# Antibody substitutions against an S1 RNA-binding domain

The antibody Fv covered a surface of strands and loops on an S1 RNA-binding domain-containing protein from Bacillota, where exposed aromatic rings lay among charged side chains. All structures and outcomes were computed, with the effect of each change inferred from a modelled interface rather than measured.

Target sequence: MSIEVGNKLKGKVTGIKKFGAFVELPEGKSGLVHISEVADNYVEKVEDHLSVGDEVEVKVLSIADDGKISLSIKKAKDRPR

Starting antibody: VH: EVQLVESGGGLVQPGGSLRLSCAASGFTISKTAMSWVRQAPGKGLEWVSVIPDESKIYYADSVKGRFTISRHNSKNTLYLQMNSLRAEDTAVYYCARLEAPEVVWGQGTTVTVSS VL: DIVMTQSPSFLSASVGDRVTITCRASQGDDDIDVAWYQQKPGKAPKLLIYAVSYLASGVPSRFSGSGSGTEFTLTISSLQPEDFATYYCQQGFGYSPQTFGQGTKLEIK

Predicted complex (target, then binder):
Amino acid sequence: MSIEVGNKLKGKVTGIKKFGAFVELPEGKSGLVHISEVADNYVEKVEDHLSVGDEVEVKVLSIADDGKISLSIKKAKDRPR
Amino acid sequence: EVQLVESGGGLVQPGGSLRLSCAASGFTISKTAMSWVRQAPGKGLEWVSVIPDESKIYYADSVKGRFTISRHNSKNTLYLQMNSLRAEDTAVYYCARLEAPEVVWGQGTTVTVSS
Amino acid sequence: DIVMTQSPSFLSASVGDRVTITCRASQGDDDIDVAWYQQKPGKAPKLLIYAVSYLASGVPSRFSGSGSGTEFTLTISSLQPEDFATYYCQQGFGYSPQTFGQGTKLEIK
């Protein structure tokens, strides 16, 4: 699956910060899951939900001109109704 | 489309009370962190309160004990109950949905606290 | 808790200039969550940058953010007429207690 806005991809957590988690994607790309996008419910600490090395499914929210990629774990779990 | 509309501002005397409302459309407020941010005339932005969920509510020190944030999920409406108002509470009050990368703000409602 | 101090408070520049606005945190670590907002008179703020350097949806690429530790910057690479505004930095984005900088008013000569 290509890295395009709206696509869901599998990635691997490579770093944990207070504000979110960095996730490695195909083709050597990296993106950020902001703490607001980790889960449906309130997340006090990212490390309570994610660890380096975890495989996660993410949805691509945006791709900036400088190549930075915004991701969501929360929205990757959304089901159409 | 996603929209937030504040109402309930007005002129009130020191020591008085007001309740602000923020009607949300295009999304479900019970699923998101919701905030109030205010801006006094000619001044910068000041965070007031956030409700990530009903068990984890935060307030700025300047309003603790006087202001209460809440929401009515079936009406999709956020509230700010303001008691014991002071002149320094005079501001435009904004409600906001704080989800990166898409932050949504209302247009604001004006509260004036004056004798 | 964390005080955010912006500089300069006022900035005058020409269309096409590179503009840099700095925000300093009274305390910080590698993980401080810094956002930048643009606000035009009579309007609500608009998010430009979150997580220090991530561009918000729909924001032009001439805006960028950087920084670490206690010093963070917003850069506009080529100033446009529509960039007249006041700019605010913020720490504690979204889910926790927050603080804003005092603001930087940008005027175009």
């Amino acid at each position: 699956m290509s890295i395009e806005v709206g696509n869901k991809l599998k990635g691997k957590v490579t770093g944990i910060k207070k504000f979110g988690a960095f996730v490695e994607l195909p083709e050597g790309k990296s993106g950020l899951v902001h703490i607001s996008e980790v889960a449906d419910n309130y997340v006090e600490k990212v490390e309570d939900h994610l660890s380096v090395g975890d495989e996660v499914e993410v949805k691509v929210l945006s791709i900036a001109d400088d190549g930075k990629i915004s991701l969501s774990i929360k929205k990757a779990k959304d089901r159409p109704r | 489309e996603v929209q937030l509309v504040e109402s309930g501002g007005g002129l009130v005397q020191p020591g008085g009370s007001l309740r602000l409302s923020c009607a949300a459309s295009g999304f479900t407020i019970s699923k998101t962190a919701m905030s109030w941010v205010r801006q006094a005339p000619g001044k910068g932005l000041e965070w007031v309160s956030v409700i990530p969920d009903e068990s984890k509510i935060y307030y700025a020190d300047s309003v603790k004990g006087r202001f209460t944030i809440s929401r009515h999920n079936s009406k999709n409406t956020l509230y700010l109950q303001m008691n014991s108002l002071r002149a320094e509470d005079t501001a435009v009050y904004y409600c906001a949905r704080l989800e990166a990368p898409e932050v949504v703000w209302g247009q604001g409602t004006t509260v004036t606290v004056s004798s | 808790d964390i005080v955010m101090t912006q500089s300069p408070s006022f900035l005058s520049a020409s269309v096409g200039d590179r503009v840099t606005i700095t925000c300093r945190a009274s305390q910080g670590d590698d993980d401080i969550d810094v956002a930048w907002y643009q606000q035009k008179p009579g309007k609500a703020p608009k998010l430009l940058i979150y997580a220090v350097s991530y561009l918000a949806s729909g924001v032009p690429s001439r805006f960028s953010g950087s920084g670490s530790g206690t010093e963070f910057t917003l850069t506009i690479s080529s100033l446009q007429p529509e960039d007249f505004a006041t700019y605010y930095c913020q720490q504690g984005f979204g889910y926790s207690p927050q603080t804003f900088g005092q603001g930087t008013k940008l005027e175009i000569k």

Numbering is sequential along each chain. Antibody residues are labelled heavy-chain or light-chain, and unlabelled residues belong to the target. Each variant was built on and compared with the parent, the best design up to that point.

## Heavy-chain Ala100Pro / light-chain Tyr95Gln

This variant ranked far higher than the starting design and became the parent. In CDR-H3, heavy-chain Pro100 stayed against His34 but gave up alanine's backbone hydrogen bond to Ser36. In CDR-L3, light-chain Gln95 still met Tyr42 and also reached Ser36. Proline may have stiffened its loop and the slimmer glutamine may have fitted better, but neither was tested alone.

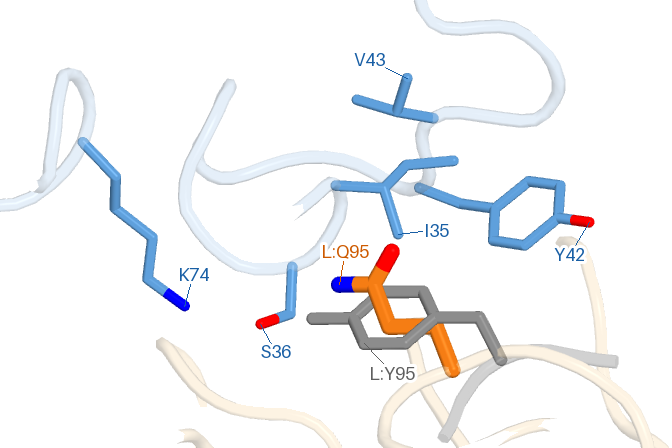
Light-chain Tyr95Gln is shown near Ser36 and Tyr42, with the old side chain gray, the new one orange and target residues blue. These views use one predicted model apiece and draw its polar contacts as dashes; the description keeps to bonds found in a majority of the models.

## Light-chain Asp30Ser/Tyr50Lys

Predicted binding was far weaker. In the parent, light-chain Asp30 formed a salt bridge with Lys18, and the framework's light-chain Tyr50 hydrogen-bonded to Ser70. The variant could not be placed reliably, so what replaced those interactions was unknown.

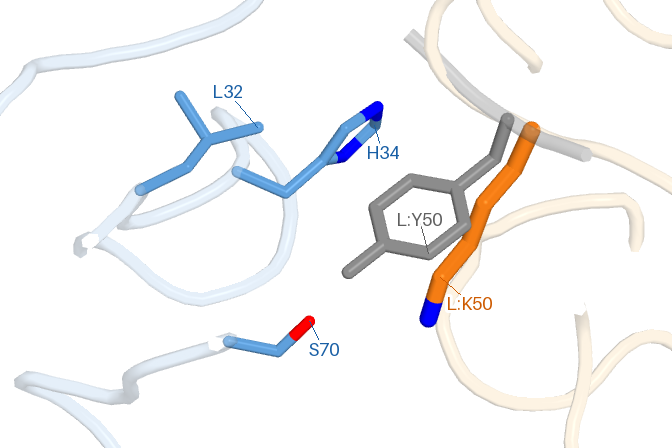
Light-chain Tyr50Lys is shown with Leu32, His34 and Ser70.

## Light-chain Asp30Tyr/Asp31Tyr

The paired CDR-L1 tyrosines ranked lower. Light-chain Tyr30 lost the Lys18 salt bridge and found no lasting partner. Light-chain Tyr31 touched only Lys18, whereas aspartate had spanned Lys17 to Phe19 and hydrogen-bonded to the Lys18 backbone. Bulky rings seemed a poor match for this lysine-rich edge.

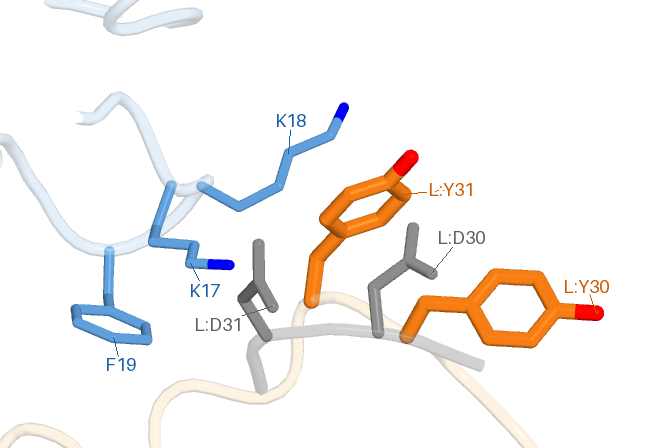
Light-chain Asp30Tyr/Asp31Tyr is shown beside Lys17, Lys18 and Phe19.

## Light-chain Ser53Ala/Tyr54Leu

These CDR-L2 substitutions were expected to hurt. Light-chain Ala53 kept the backbone hydrogen bond to Lys68 but lost the one made by serine's hydroxyl. Light-chain Leu54 still lay against Leu32 and Lys68 but fell short of Phe22. Either loss could have mattered.

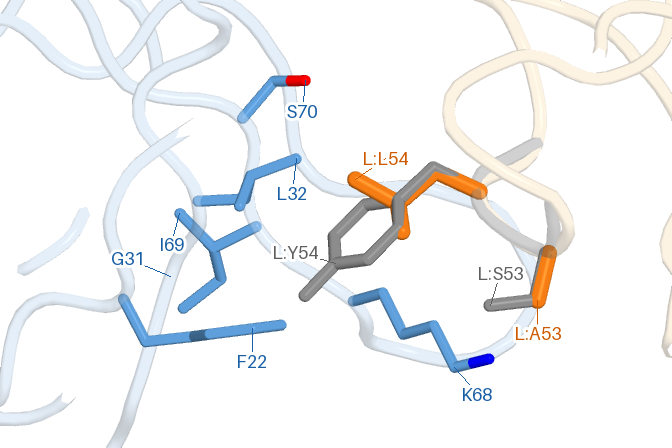
Light-chain Ser53Ala/Tyr54Leu is shown with Phe22, Leu32 and Lys68.

## Heavy-chain Asp53Glu/Lys56Ser

This CDR-H2 variant was predicted to bind far more weakly. Heavy-chain Asp53 had hydrogen-bonded to the Tyr42 backbone, which the longer glutamate only grazed, and heavy-chain Ser56 lost lysine's packing against that residue. Heavy-chain Pro52 and Tyr58 also let go of Tyr42, suggesting that the loop gripped it as a unit.

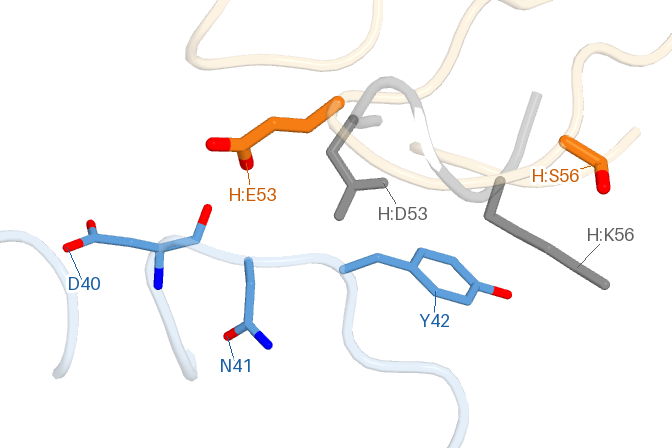
Heavy-chain Asp53Glu/Lys56Ser is shown near Asp40, Asn41 and Tyr42.

## Heavy-chain Lys31Leu / light-chain Asp33Gln

The result ranked far below the parent. Heavy-chain Leu31 lost a backbone hydrogen bond to Lys74 and merely brushed Asp40 and Asn41. Light-chain Gln33 stayed on Phe19 but lost aspartate's hydrogen bond to His34, for which a short carboxylate was probably better placed. Heavy-chain hydrogen bonds to Tyr42 disappeared too.

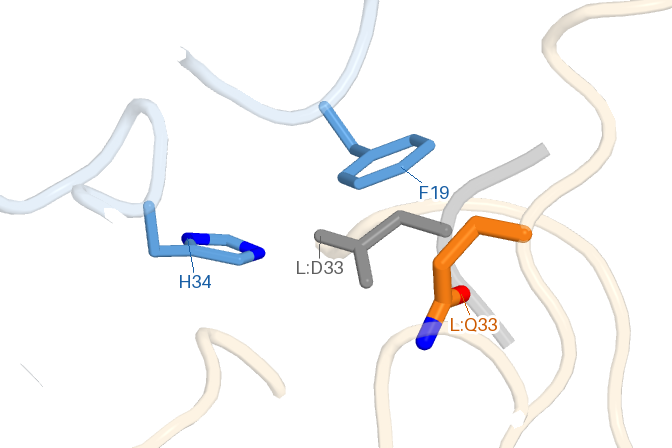
Light-chain Asp33Gln is shown with Phe19 and His34.

## Light-chain Asp31Trp/Ala51Leu

This pair was expected to be a much weaker binder. Both original residues had rested against Phe19, with light-chain Asp31 also bonding to the Lys18 backbone. Larger side chains may have crowded that loop, although the modelled complex was too uncertain to show it.

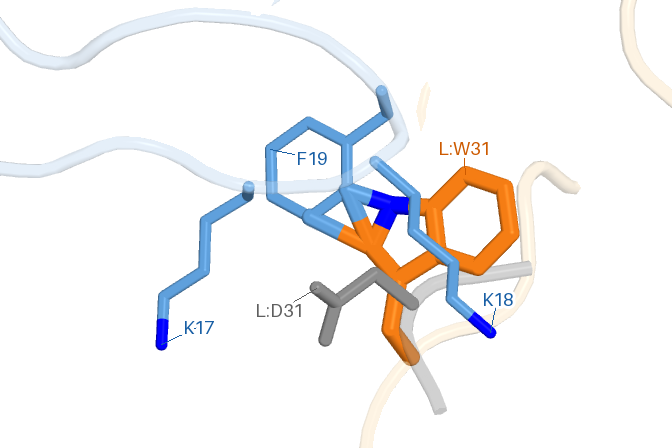
Light-chain Asp31Trp is shown beside Lys17, Lys18 and Phe19.

## Light-chain Asp33Glu/Ala51Glu

Predicted binding was much weaker, and no dependable binding position emerged. Light-chain Asp33 and Ala51 had both touched Phe19, and the aspartate had bonded to His34. The glutamates added length and an extra negative charge, plausibly awkward beside a nonpolar ring.

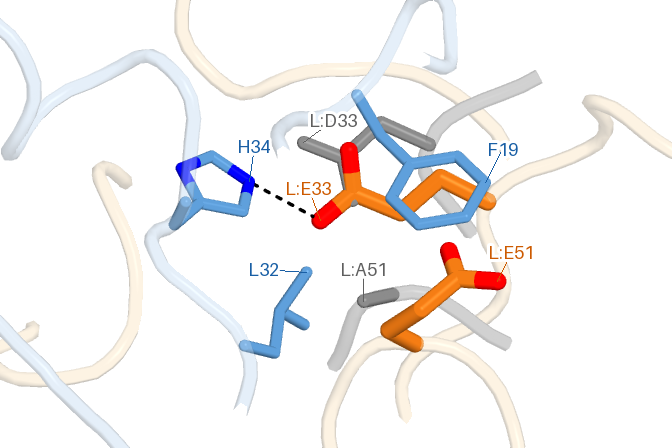
Light-chain Asp33Glu/Ala51Glu is shown with Phe19, Leu32 and His34.

## Light-chain Gly94Met/Ser96Ala

This CDR-L3 variant was predicted to bind more tightly and became the parent. Light-chain Met94 reached Ser36 where glycine had made no consistent contact, while light-chain position 96 stayed clear of the target. Light-chain Gln95 gained a hydrogen bond to Tyr42. Added packing and a better-seated loop may have outweighed lost heavy-chain bonds to Lys74 and Tyr42.

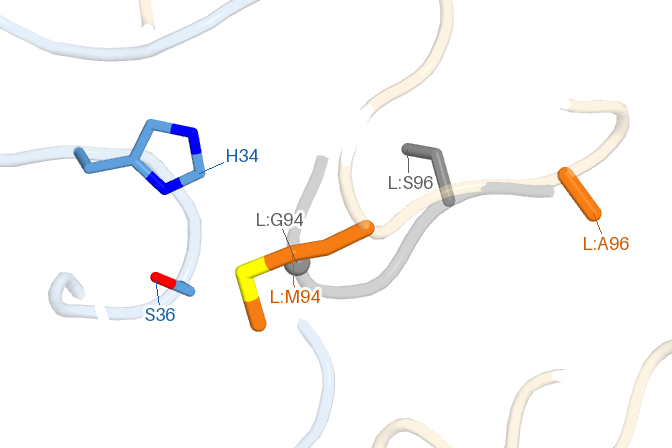
Light-chain Gly94Met/Ser96Ala is shown near His34 and Ser36.

## Light-chain Tyr54Trp/Gln95Met

Together these were expected to hurt. Light-chain Trp54 covered Phe22, Leu32 and Lys68 just as tyrosine had. Light-chain Met95 lay against Ile35 and lacked glutamine's hydrogen bond to Tyr42. That was the more visible loss, though a cost from the larger ring could not be excluded.

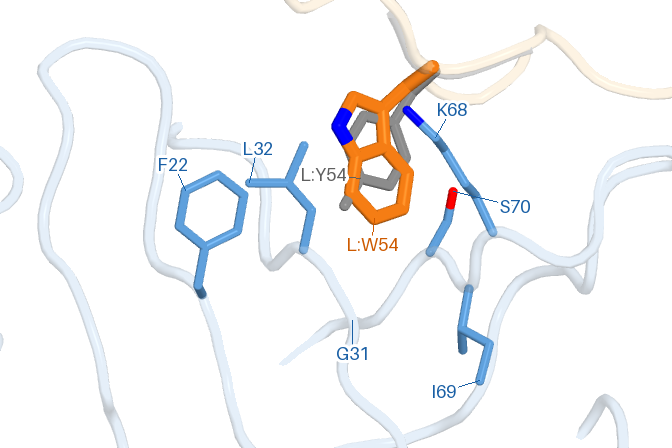
Light-chain Tyr54Trp is shown with Phe22, Leu32 and Lys68.

## Heavy-chain Pro52Met / light-chain Met94Ile

The ranking was essentially unchanged, and the parent was kept. Heavy-chain Met52 rested on Tyr42 as proline had, while light-chain Ile94 touched His34 instead of Ser36. Both positions appeared to tolerate another nonpolar side chain.

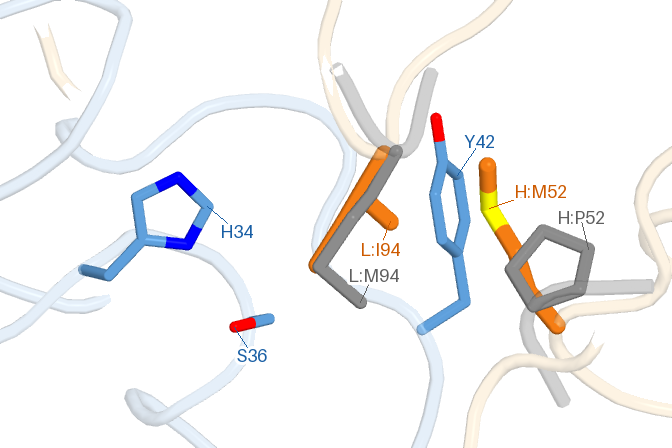
Heavy-chain Pro52Met and light-chain Met94Ile are shown with His34, Ser36 and Tyr42.

## Heavy-chain Tyr58Phe / light-chain Asp31Gln

Predicted binding was stronger, and both substitutions were carried forward. Heavy-chain Phe58 settled against Tyr42, which tyrosine had only skimmed in this parent. Light-chain Gln31 gave up a Lys17 salt bridge, kept the bond to the Lys18 backbone and added a backbone-to-backbone hydrogen bond with Phe19. Light-chain Val52 also reached Phe19, and light-chain Gln95 bonded to the Val43 backbone. Closer fit may have been worth more than an exposed charge pair.

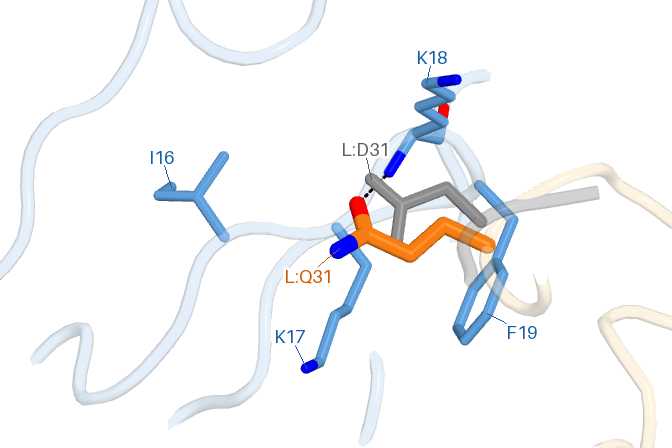
Light-chain Asp31Gln is shown beside Lys17, Lys18 and Phe19.

## Light-chain Gln31Asp/Asp33Pro

This combination ranked lower. Light-chain Asp31 regained the Lys17 salt bridge but made neither backbone hydrogen bond. Light-chain Pro33 could not bond to His34 and hardly reached Phe19, and light-chain Gln95 lost its hold on Tyr42. The restored charge pair apparently did not compensate.

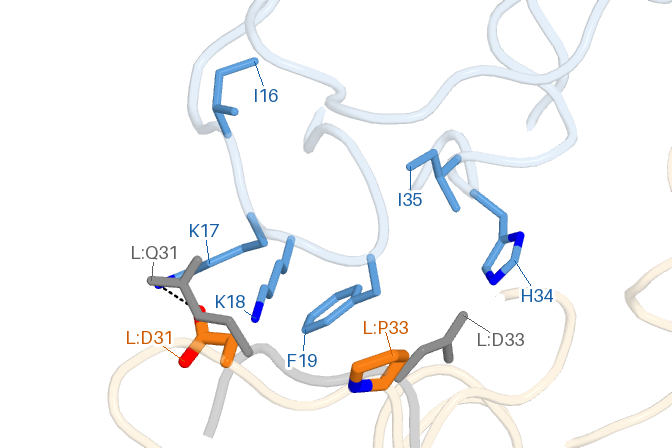
Light-chain Gln31Asp/Asp33Pro is shown with Lys17, Lys18, Phe19 and His34.

## Light-chain Tyr50His/Phe93Asn

A far weaker binder was expected from this pair. Both original rings had pressed against His34, and light-chain Tyr50 had bonded to Ser70. Light-chain His50 scarcely reached either residue, while light-chain Asn93 shifted to Ile35. Light-chain bonds to Lys68 and Asp65 also vanished, suggesting that the rings helped seat the whole chain.

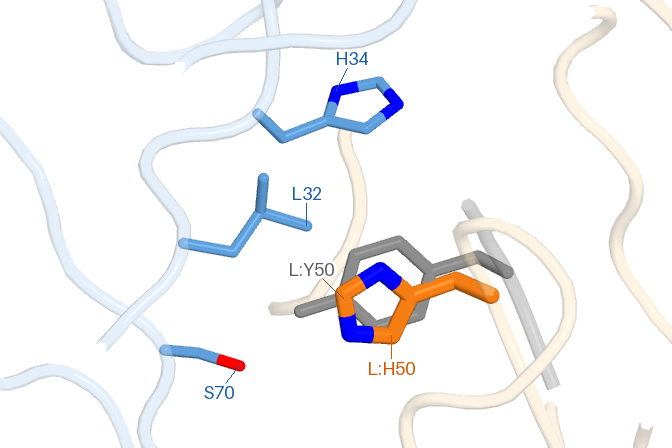
Light-chain Tyr50His is shown with Leu32, His34 and Ser70.

## Light-chain Asp30Ser/Tyr54Phe

Predicted binding was about the same, so the parent stayed. Light-chain Phe54 retained the contacts with Phe22, Leu32 and Lys68, making the hydroxyl look dispensable. Light-chain position 30 only brushed Phe19 with either side chain. This cast suspicion on light-chain Tyr50Lys in the earlier pairing, although light-chain Asp30 had then held a salt bridge.

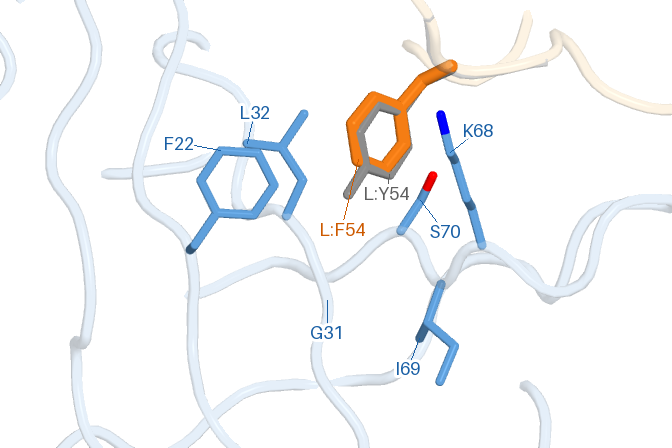
Light-chain Tyr54Phe is shown with Phe22, Leu32 and Lys68.

## Light-chain Leu55Arg/Gln95Lys

The variant ranked far lower. Light-chain Arg55 traded leucine's packing on Ala64 and Asp66 for salt bridges with Asp65 and Asp66, while light-chain Ser53 and Ser61 lost hydrogen bonds to Lys68 and Asp65. Light-chain Lys95 kept its hydrogen bonds to Tyr42 and the Val43 and Glu44 backbone, but no longer packed against Tyr42. The new charges may have cost more in fit than they returned.

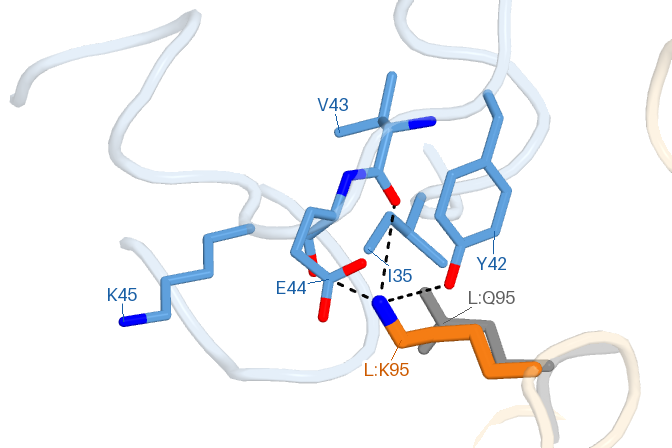
Light-chain Gln95Lys is shown with Tyr42, Val43 and Glu44.

## Light-chain Gln31Asp/Asp33Met

These substitutions were expected to hurt badly. Light-chain Asp31 kept the Lys18 backbone bond but lost the one with Phe19. Light-chain Met33 touched Phe19 and Ile35 without bonding to His34. Every variant replacing light-chain Asp33 had ranked lower, pointing to that bond's importance, though each carried a second substitution.

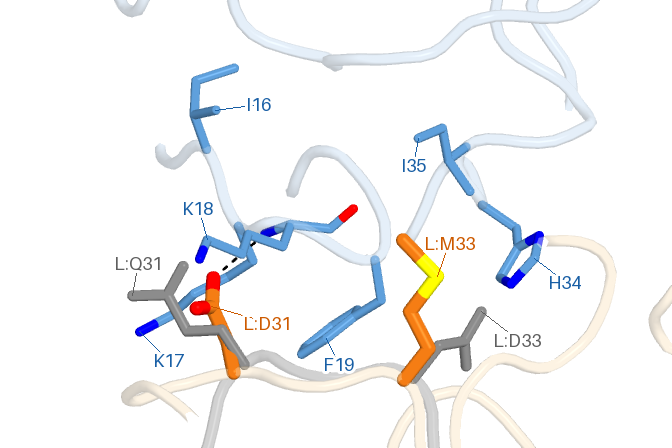
Light-chain Gln31Asp/Asp33Met is shown with Lys18, Phe19, His34 and Ile35.

## Heavy-chain Glu99Pro / light-chain Tyr50Arg

The pair was predicted to bind much more weakly. Heavy-chain Pro99 touched Ser36 and removed a likely repulsion with Glu37, but forfeited a Lys75 salt bridge. Heavy-chain Pro100 and Pro101 lost His34 and Leu61 respectively, perhaps because the loop changed shape. Light-chain Arg50 still met His34 but lacked the Ser70 hydrogen bond.

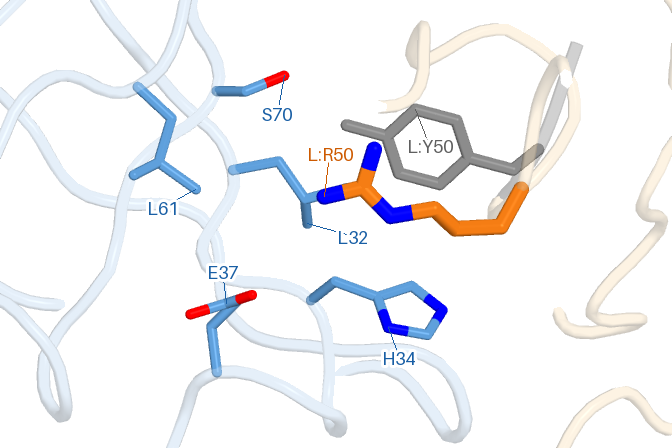
Light-chain Tyr50Arg is shown with His34, Glu37 and Ser70.

## The resulting design and what the target favored

The best design carried heavy-chain Tyr58Phe/Ala100Pro and light-chain Asp31Gln/Gly94Met/Tyr95Gln/Ser96Ala. It ranked far above the start, with a confidently predicted interface.

Its sequence: VH: EVQLVESGGGLVQPGGSLRLSCAASGFTISKTAMSWVRQAPGKGLEWVSVIPDESKIFYADSVKGRFTISRHNSKNTLYLQMNSLRAEDTAVYYCARLEPPEVVWGQGTTVTVSS VL: DIVMTQSPSFLSASVGDRVTITCRASQGDDQIDVAWYQQKPGKAPKLLIYAVSYLASGVPSRFSGSGSGTEFTLTISSLQPEDFATYYCQQGFMQAPQTFGQGTKLEIK

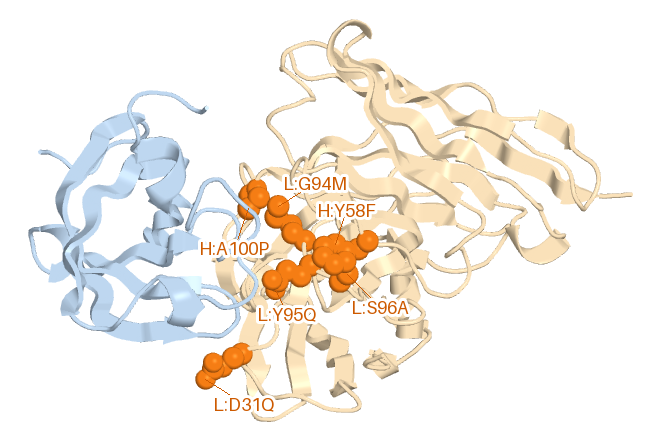
The whole final complex is shown with the target pale blue, the antibody pale orange and side chains differing from the start as orange spheres.

Because substitutions came in pairs, preferences at single positions remained inferences. Around His34 and Ser70, the predictions favored short, acidic light-chain Asp33, the ring and hydroxyl of light-chain Tyr50, aromatic light-chain Phe93 and heavy-chain Pro100. Nearby, light-chain position 94 suited methionine or isoleucine.

At Tyr42, they favored packing from heavy-chain Pro52, Lys56 and Phe58, with hydrogen bonds from heavy-chain Asp53 and light-chain Gln95. The Lys17 to Phe19 stretch suited light-chain Gln31, bonding to its backbone, and small light-chain Ala51. The patch of Phe22, Leu32 and Lys68 suited tyrosine or phenylalanine at light-chain position 54, flanked by light-chain Ser53 and Leu55.

The predictions argued against large rings at light-chain position 31, bulk at light-chain position 51, replacing light-chain Asp33 or Tyr50, and adding salt bridges at the expense of close packing and established hydrogen bonds.